A binder for this site on the expansin-like EG45 domain-containing protein of Lupinus must satisfy different kinds of chemistry at once. The target presents a leucine-rich helix, loops bearing cysteines and backbone polar groups, and strands that mix amides, lysines and hydrophobic side chains. Nonpolar surface has to be covered without leaving buried polar groups unpaired. All structures and outcomes described here are computed, and none is measured in an experiment.

Target sequence: MTAAIKTLSILLFLGLISEGYGSGSRFCRNSDVNLNQSQSGAQVKGKPEWVVTITNKCPCVIQQVTLNCTGFQTVEPIDSSTLKVSGDKCLLIDGKPINNDASVTFKYASDKSFPFNAINVAYNNC

Starting binder sequence: SEKAKRDKEILKQNQYNANLLDILSRIRKILRVIARALKITIKILEKSGDEEDKELAKILKKILKITEKMIKITEKMIEITNEIVAMNVKELMS

Computed backbone of the complex, before any changes:
Amino acid sequence: MTAAIKTLSILLFLGLISEGYGSGSRFCRNSDVNLNQSQSGAQVKGKPEWVVTITNKCPCVIQQVTLNCTGFQTVEPIDSSTLKVSGDKCLLIDGKPINNDASVTFKYASDKSFPFNAINVAYNNC
Amino acid sequence: SEKAKRDKEILKQNQYNANLLDILSRIRKILRVIARALKITIKILEKSGDEEDKELAKILKKILKITEKMIKITEKMIEITNEIVAMNVKELMS
Repeated sequence: MTAAIKTLSILLFLGLISEGYGSGSRFCRNSDVNLNQSQSGAQVKGKPEWVVTITNKCPCVIQQVTLNCTGFQTVEPIDSSTLKVSGDKCLLIDGKPINNDASVTFKYASDKSFPFNAINVAYNNC
Repeated sequence: SEKAKRDKEILKQNQYNANLLDILSRIRKILRVIARALKITIKILEKSGDEEDKELAKILKKILKITEKMIKITEKMIEITNEIVAMNVKELMS
């Protein structure tokens, strides 16, 4: 009886420590969706082409990623399966899941870079 | 505007749902740790041959069954919450 209680306690303690130090030990935040943007060096219809890379730095899977697109305009069409523009909002890859450290990239062309930011993120497999 | 007000409510609800998903995922991890510890401890008690250890193993088996039910409920709550988030995003984009 005493040995069984000690065994259960040790296994619980080690298991909880393991979960506390592993990936998913902290809350994911919208800031864990890393957004980088740079010029490709090309032009489309006389406007600079921009390359946007969105990386999931959260230990969880993220999905339903939605960006603020208020006033977003591009002379280079973006495939709607990559970025669906609907008024002042954009949906990334039809809301499909993005694994930890995975990235999604899209391009657009405009005189100025557009300041995308995530306005909705759902987390899974934390 | 009326659309802007609706969108604000949807985004607020999905922020709440995202926080809920994180909490539920952490609960599921803890329950899985408990279940693993119970399974190992039960095996040790059954091999002991001691009558008191066999009786304790029966009690721990009942607790394990409850723990496994709690895991299933938690997984269902995660599934439903993800469905609500997806439905809300579809409405947001419409």

The binder is a 94-residue minibinder. Its first helix runs from the target's strands, past the loop residues F27 and C126, to the target's leucine-rich helix. The end of its second helix rests against target Q63, Q64, K89 and L91. Each mutant is compared with the baseline, the best design up to that point, which is initially the starting sequence.

The first mutant carries R26N and L38G, both in the first helix. Binder R26 hydrogen-bonds to the backbone of the target's own R26, and binder L38 rests on target L8. The predicted effect is negative, and the baseline stands. The asparagine lies against target F27 without the hydrogen bond, the glycine hardly reaches target L8, and binder I23 and A37 lose contact with target F27 and L11, respectively. Glycine removes nonpolar surface and tends to destabilize helices, which may contribute, but the mutations are not tested separately.

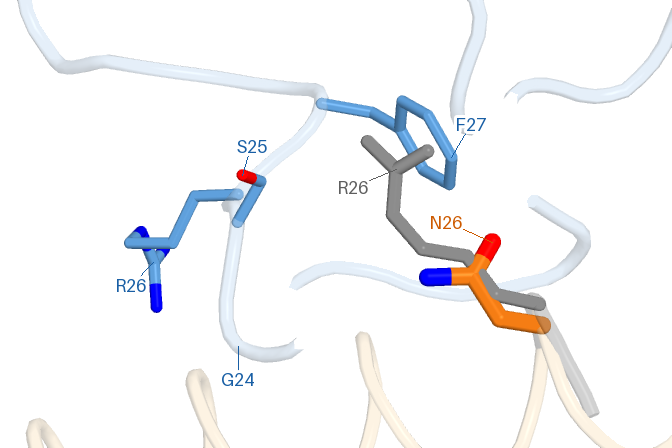
R26N beside target G24, S25, R26 and F27, with the old side chain in gray, the new one in orange and target residues in blue. Each close-up shows one of several predicted models, with close polar atoms joined by dashes; the text counts only contacts that most of the models share.

A18M and A37L enlarge two alanines of the first helix. Binder A18 sits against target Y123, and binder A37 against target L11 and L12. This pair has a negative predicted effect and is dropped. The methionine adds target A122, whereas the leucine keeps only target L12. Between the two sites, binder I23, S25 and R26 all lose contacts, suggesting that added bulk shifts how the helix lies.

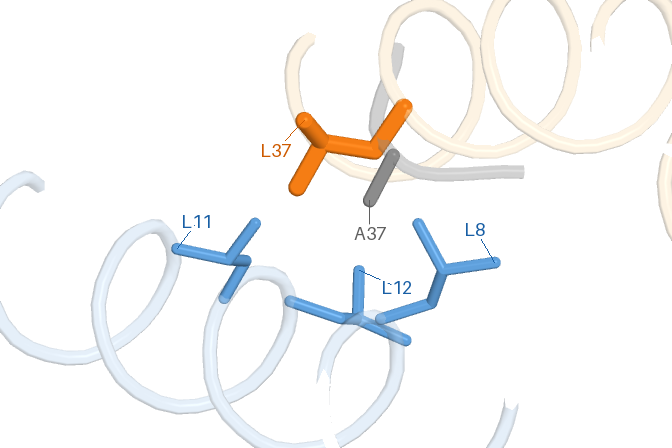
A37L with target L8, L11 and L12.

L21Y replaces a first-helix leucine that only grazes target A122 and Y123. The predicted effect is positive, and the mutant becomes the baseline. The tyrosine lies against target Y123, N124 and C126 and hydrogen-bonds to the backbone of target N125 and C126. Binder D22, I23 and S25 give up some packing, but a ring that reaches the target's C-terminal segment and brings a polar group with it appears to be worth more.

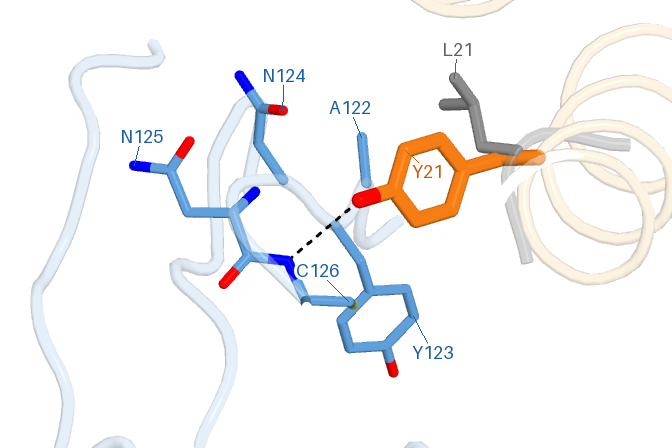
L21Y alongside the target segment from A122 to C126.

In the second helix, A86V is combined with M93L. Binder A86 has marginal contact with target Q64, while binder M93 nestles against target K89, C90 and L91 and hydrogen-bonds through its backbone to target S86. The predicted effect is strongly negative, so neither is kept. The valine now meets target Q64, and the leucine touches target S86, K89 and L91 but lacks the C90 contact and the hydrogen bond. Binder V85 and V89 lose packing as well. A branched leucine may fit poorly where flexible methionine lies, although the valine could share the blame.

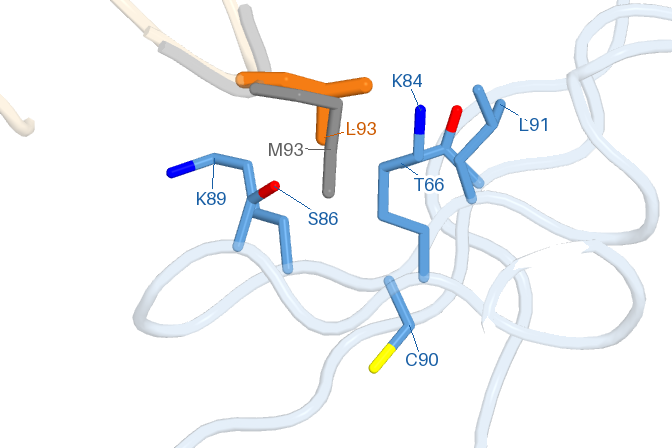
M93L among target K84, S86, K89, C90 and L91.

L38W and L45M alter first-helix leucines that touch target L8 and A4, respectively. Their predicted effect is neutral, leaving the baseline as it is. Each new side chain keeps its predecessor's partner, so these positions seem to tolerate other hydrophobic shapes without profiting from them.

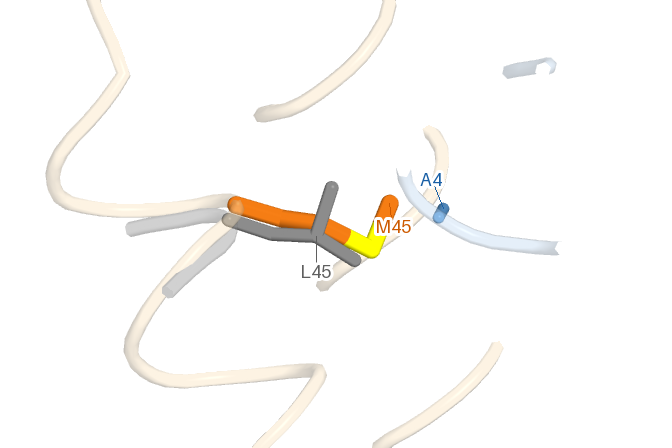
L45M next to target A4.

Another first-helix mutant pairs K3R with L38F. Binder K3 lies near the like-charged target K89, and binder L38 touches target L8. The prediction is essentially unchanged, and the mutations are not retained. Arginine leaves a positive charge near target K89, and phenylalanine still covers target L8. Binder D22 regains target F27, but preserved chemistry at both mutated sites probably explains the flat result.

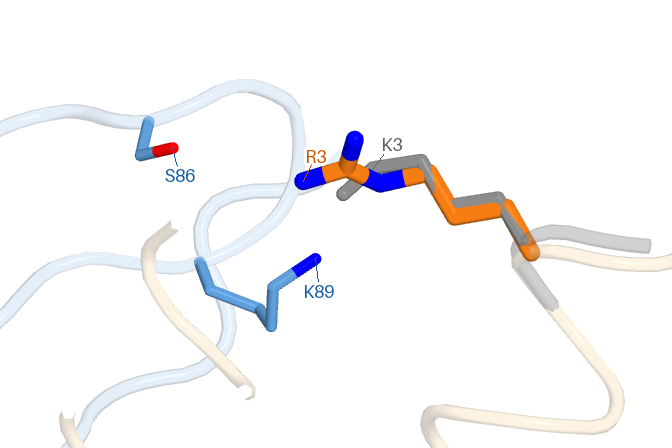
K3R near target S86 and K89.

D22Y and R26W sit one turn apart on the first helix. In the current baseline, binder D22 leans on target R26, and binder R26 hydrogen-bonds to the backbone of target S25. Together they have a positive predicted effect, and both join Y21 in the baseline. The new tyrosine contacts target F27, C28, C60, Y123 and C126 and hydrogen-bonds to the C28 backbone. The tryptophan covers target E19, S25 and F27 while preserving the S25 bond, and binder K29 gains a bond to the backbone of target G24. Rings plausibly suit this aromatic, cysteine-rich surface, though the gain cannot be divided between them.

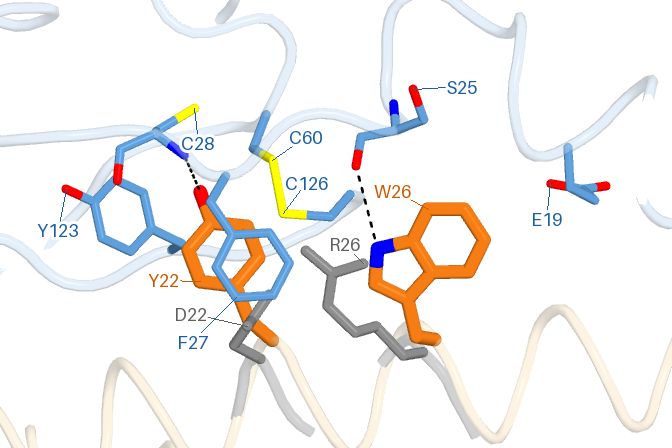
D22Y and R26W with target E19, S25, F27, C28, C60, Y123 and C126.

Y21M is next combined with T41E. Binder Y21 packs along target Y123, N124 and C126, with hydrogen bonds to N124 and the backbone of N125 and C126. Binder T41, farther along the first helix, only brushes target A4, T7, L8 and L11. Here the predicted effect is negative, and the baseline is retained. The methionine touches only target N124 and makes none of those bonds. The glutamate meets target A4, T7 and L8, while binder L45 leaves A4. Lost tyrosine interactions are a likely cost, and a charge against a mostly nonpolar helix may be another.

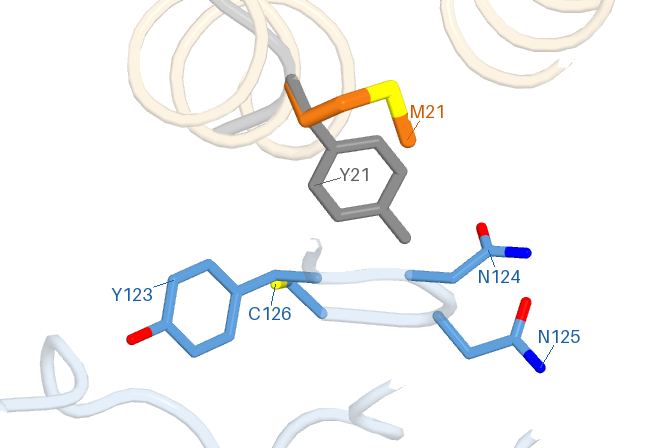
Y21M beside target Y123, N124, N125 and C126.

Y21L and W26Q exchange two rings for nonaromatic side chains. Binder Y21 engages the target's C-terminal segment, and binder W26 lies over target E19, S25 and F27. A strongly negative predicted effect rules the pair out. The leucine scarcely reaches target Y123, and the glutamine only skims target G24 and C126. Binder Y22 also loses target C28 and Y123, which suggests that the neighboring rings depend on one another for placement.

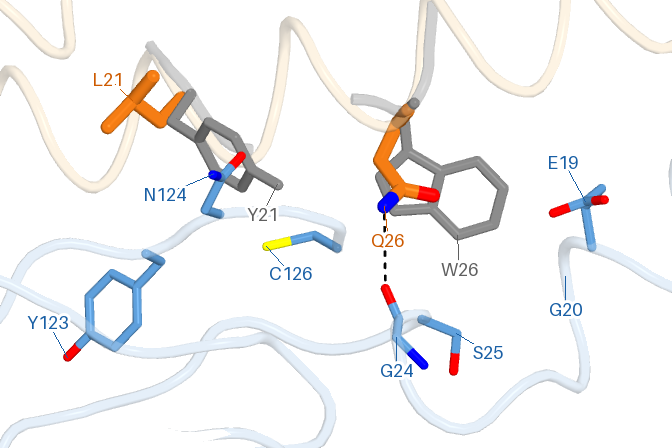
Y21L and W26Q with target E19, G24, S25, Y123, N124 and C126.

D50E lengthens an acidic residue in the binder's loop that has no persistent target contact. The predicted effect is neutral, and aspartate stays. Glutamate finds no lasting partner either, as is reasonable for a conservative change away from the interface.

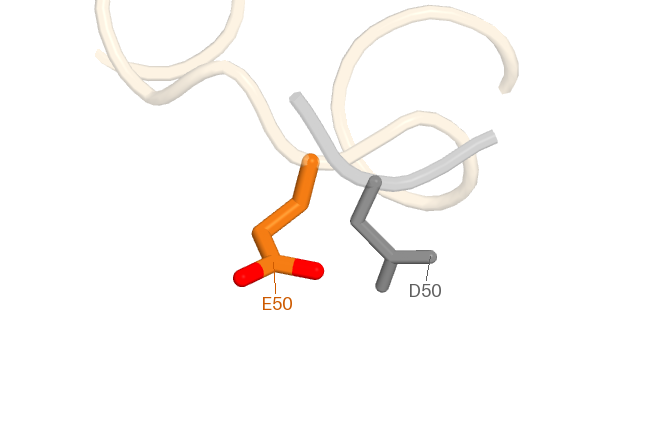
D50E, with no target residue close enough to be drawn.

Y21L is then made alone, replacing the tyrosine that contacts target Y123 through C126 while leaving binder W26 in place. The predicted effect is strongly negative, and the baseline keeps its tyrosine. Leucine makes only glancing contact with target A122 and Y123, and binder Y22 again loses target C28 and Y123, bonding instead to the backbone of target R26. This mutation is therefore sufficient for a large predicted loss without W26Q. Binder Y21 probably both holds the target and helps seat its neighbor.

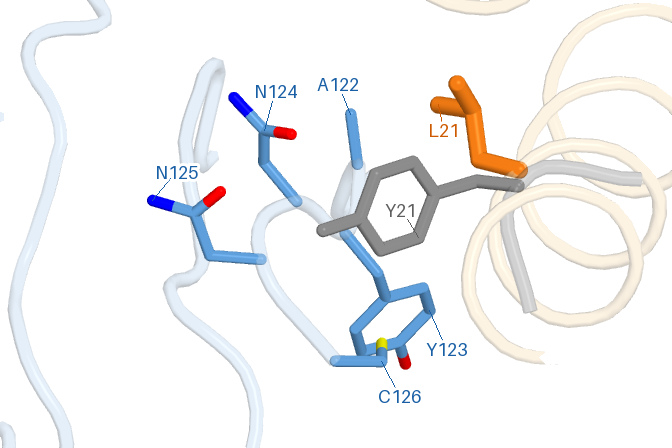
Y21L facing target A122, Y123, N124, N125 and C126.

W26T and T41I change the tryptophan that covers target E19, S25 and F27 and the threonine at the edge of contact with the target's leucine-rich helix. On balance the predicted effect is neutral, so the baseline holds. Binder T26 retains only a trace of contact with target F27, whereas binder I41 settles against target T7, L8 and L11. Binder K29, A37 and L45 each lose some packing. Either the isoleucine offsets the loss of the ring, or the tryptophan contributes less than its contacts suggest.

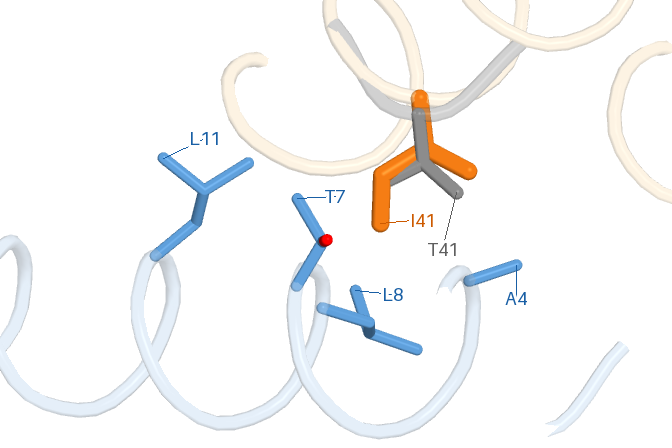
T41I opposite target A4, T7, L8 and L11.

N82F and V85I lie in the second helix, where N82 lightly touches target Q63, Y123 and N124 and V85 rests on target Q64. The mutant is predicted to be about level with the baseline and is not adopted. Phenylalanine meets target N124, isoleucine spans target Q64 and A122, and binder K29 gains a bond to the backbone of target C126. The contacts do not explain why no benefit follows.

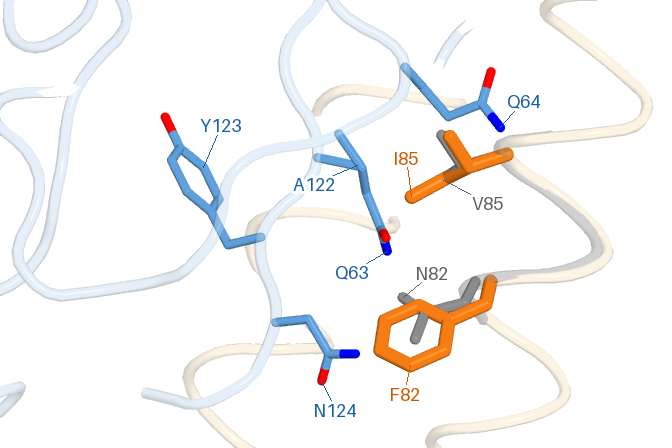
V85I and N82F with target Q63, Q64, A122, Y123 and N124.

A37S adds a hydroxyl to the binder alanine lying against target L11 and L12. Its predicted effect is neutral, and alanine remains. Serine keeps both contacts, and binder L56 picks up target M1. Since the earlier leucine at this position loses target L11, small size may matter more here than strict hydrophobicity.

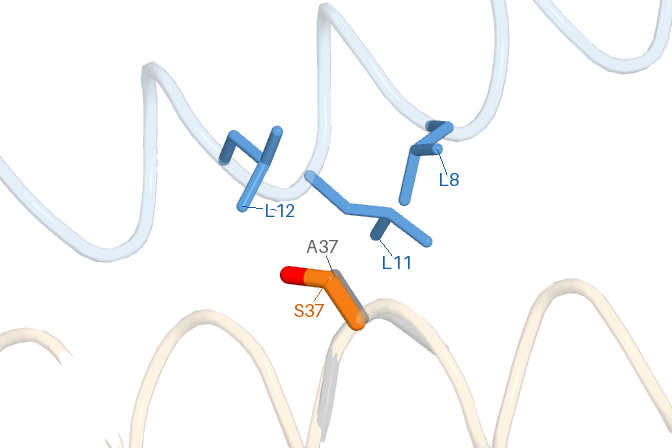
A37S beside target L8, L11 and L12.

K29V and M93Y alter one residue in each helix. Binder K29 lies on target E19 and bonds to the backbone of target G24. Binder M93 contacts target K84, S86, K89, C90 and L91, with its backbone bonded to S86. The predicted effect is strongly negative, and both mutations are discarded. No reliable bound arrangement emerges, so new contacts cannot be described, and either mutation could be responsible.

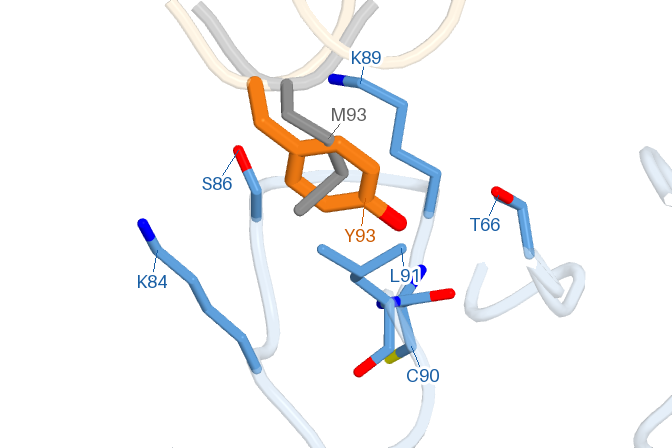
M93Y with target T66, K84, S86, K89, C90 and L91.

M93R changes only that methionine, with its contacts from target K84 to L91. For this mutant too the predicted effect is strongly negative, and methionine is kept. The binder again cannot be placed with confidence. Arginine would bring positive charge close to target K84 and K89, but mutants with uncharged leucine or tyrosine here also fare badly. A need for a slender, flexible, nonpolar side chain would fit all three, although only arginine is tested alone.

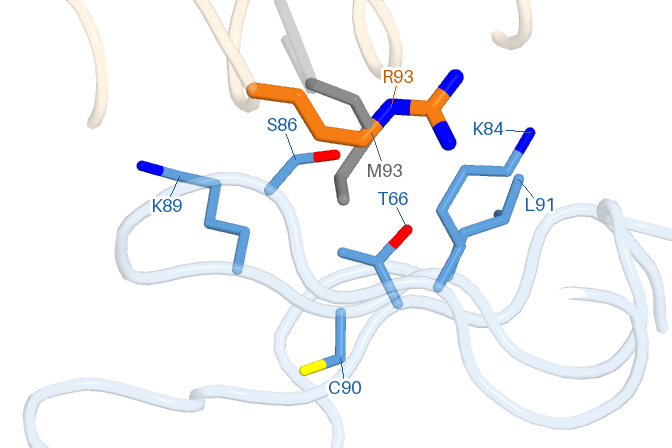
M93R with target K84, S86, K89, C90 and L91.

Y22H is paired with V85I. Binder Y22 contacts target F27, C28, C60, Y123 and C126 and bonds to the C28 backbone, while binder V85 touches target Q64. The predicted effect is positive, and both mutations enter the baseline. Histidine keeps target F27, C28, Y123 and the hydrogen bond, and isoleucine adds target A122. Binder I23 and W26 gain target F27 and G20, respectively, and binder N82 bonds to the backbone of target Y123, although binder L11 and V89 lose some packing. The smaller ring may let its neighbors settle more closely. V85I brings no gain earlier alongside N82F, but that comparison isolates neither of the present mutations.

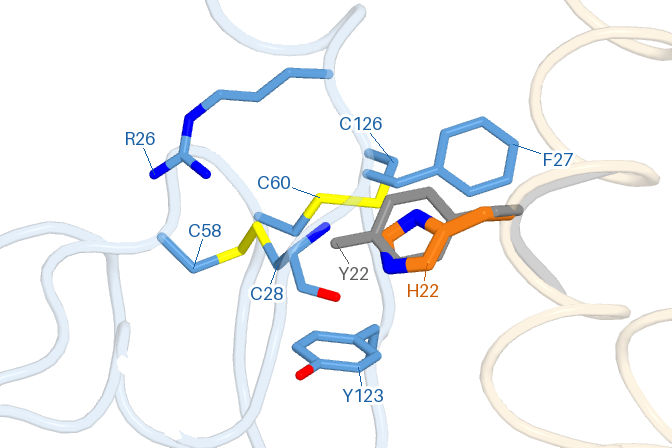
Y22H among target F27, C28, C60, Y123 and C126.

Q15E and Y21L are introduced into this baseline's first helix. Binder Q15 just reaches target N30, and binder Y21 still packs and hydrogen-bonds along the target's C-terminal segment. The pair is set aside after a strongly negative predicted effect. Glutamate has no stable partner, leucine touches only target Y123, and binder N82 trades its bond to the target Y123 backbone for one to target Q63. Given the result for Y21L alone, loss of the tyrosine is the likely main cause.

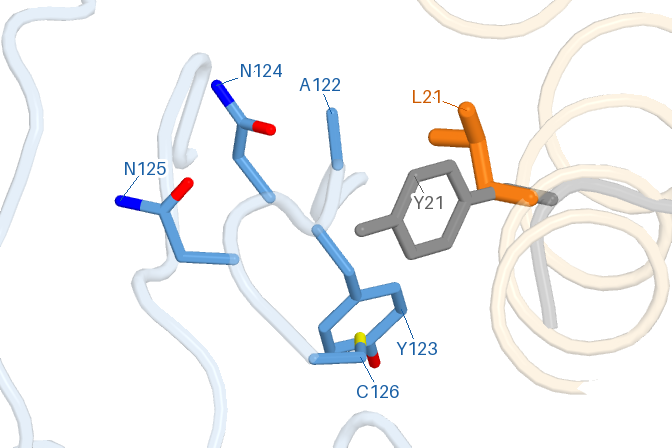
Y21L next to target residues A122 through C126.

L45F and D53H flank the binder's loop, where L45 rests on target A4 and D53 grazes target M1. The predicted effect is neutral, and neither is carried forward. Phenylalanine covers target A3 and A4, while histidine makes no consistent contact. Binder T41 gains target T7 and L8 as binder W26 loses target G20. Extra packing near the tip of the target helix seems to bring little net benefit.

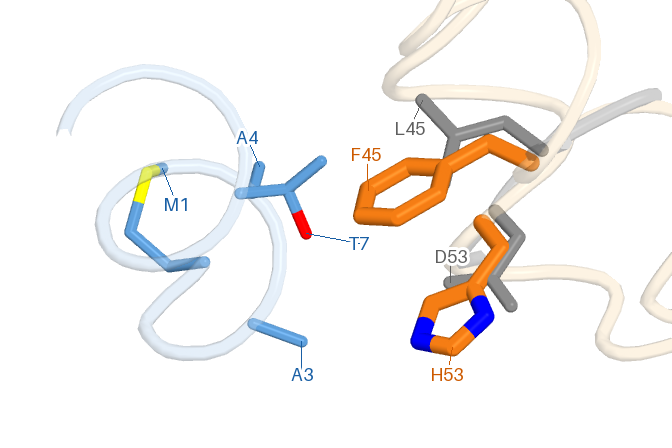
L45F and D53H near target M1, A3, A4 and T7.

The best design overall is the baseline established by Y22H and V85I. It differs from the start by L21Y, D22H, R26W and V85I. Their combined predicted effect is strongly positive, and the interface is modelled with confidence.

Final binder sequence: SEKAKRDKEILKQNQYNANLYHILSWIRKILRVIARALKITIKILEKSGDEEDKELAKILKKILKITEKMIKITEKMIEITNEIIAMNVKELMS

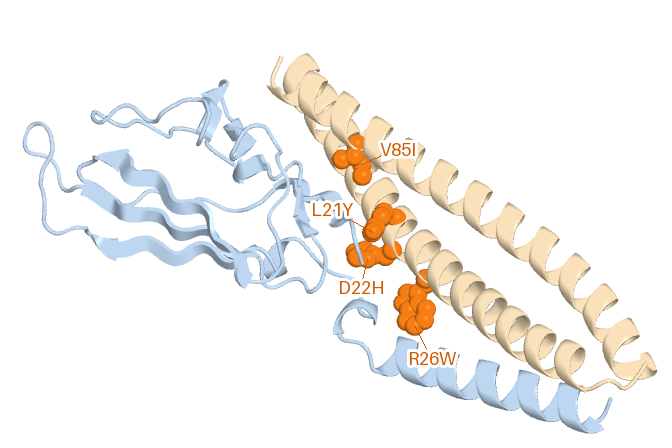
The whole final complex, with the target in pale blue, the binder in pale orange and the side chains that differ from the start as orange spheres.

The predictions favor a binder anchored at positions 21 and 93. Position 21 calls for tyrosine, which combines packing on target Y123, N124 and C126 with hydrogen bonds to the C-terminal backbone. Position 93 is best left as methionine, lying against target K84, S86, K89, C90 and L91. At binder position 22, the favored designs carry a ring able to hydrogen-bond to the backbone of target C28, with histidine in the best. Tryptophan at 26 and isoleucine at 85 accompany gains, although their separate contributions remain unresolved.

Along the target's leucine-rich helix, binder I30, V33, I34, A37, L38, I40 and L45 supply a nonpolar face. The predictions favor keeping position 37 small and show no advantage from larger hydrophobic residues at 38 or 45. They argue most directly against leucine at 21 and arginine at 93. With less certainty, because the mutations come in pairs, they also disfavor methionine at 21, leucine at 37, glycine at 38, and leucine or tyrosine at 93.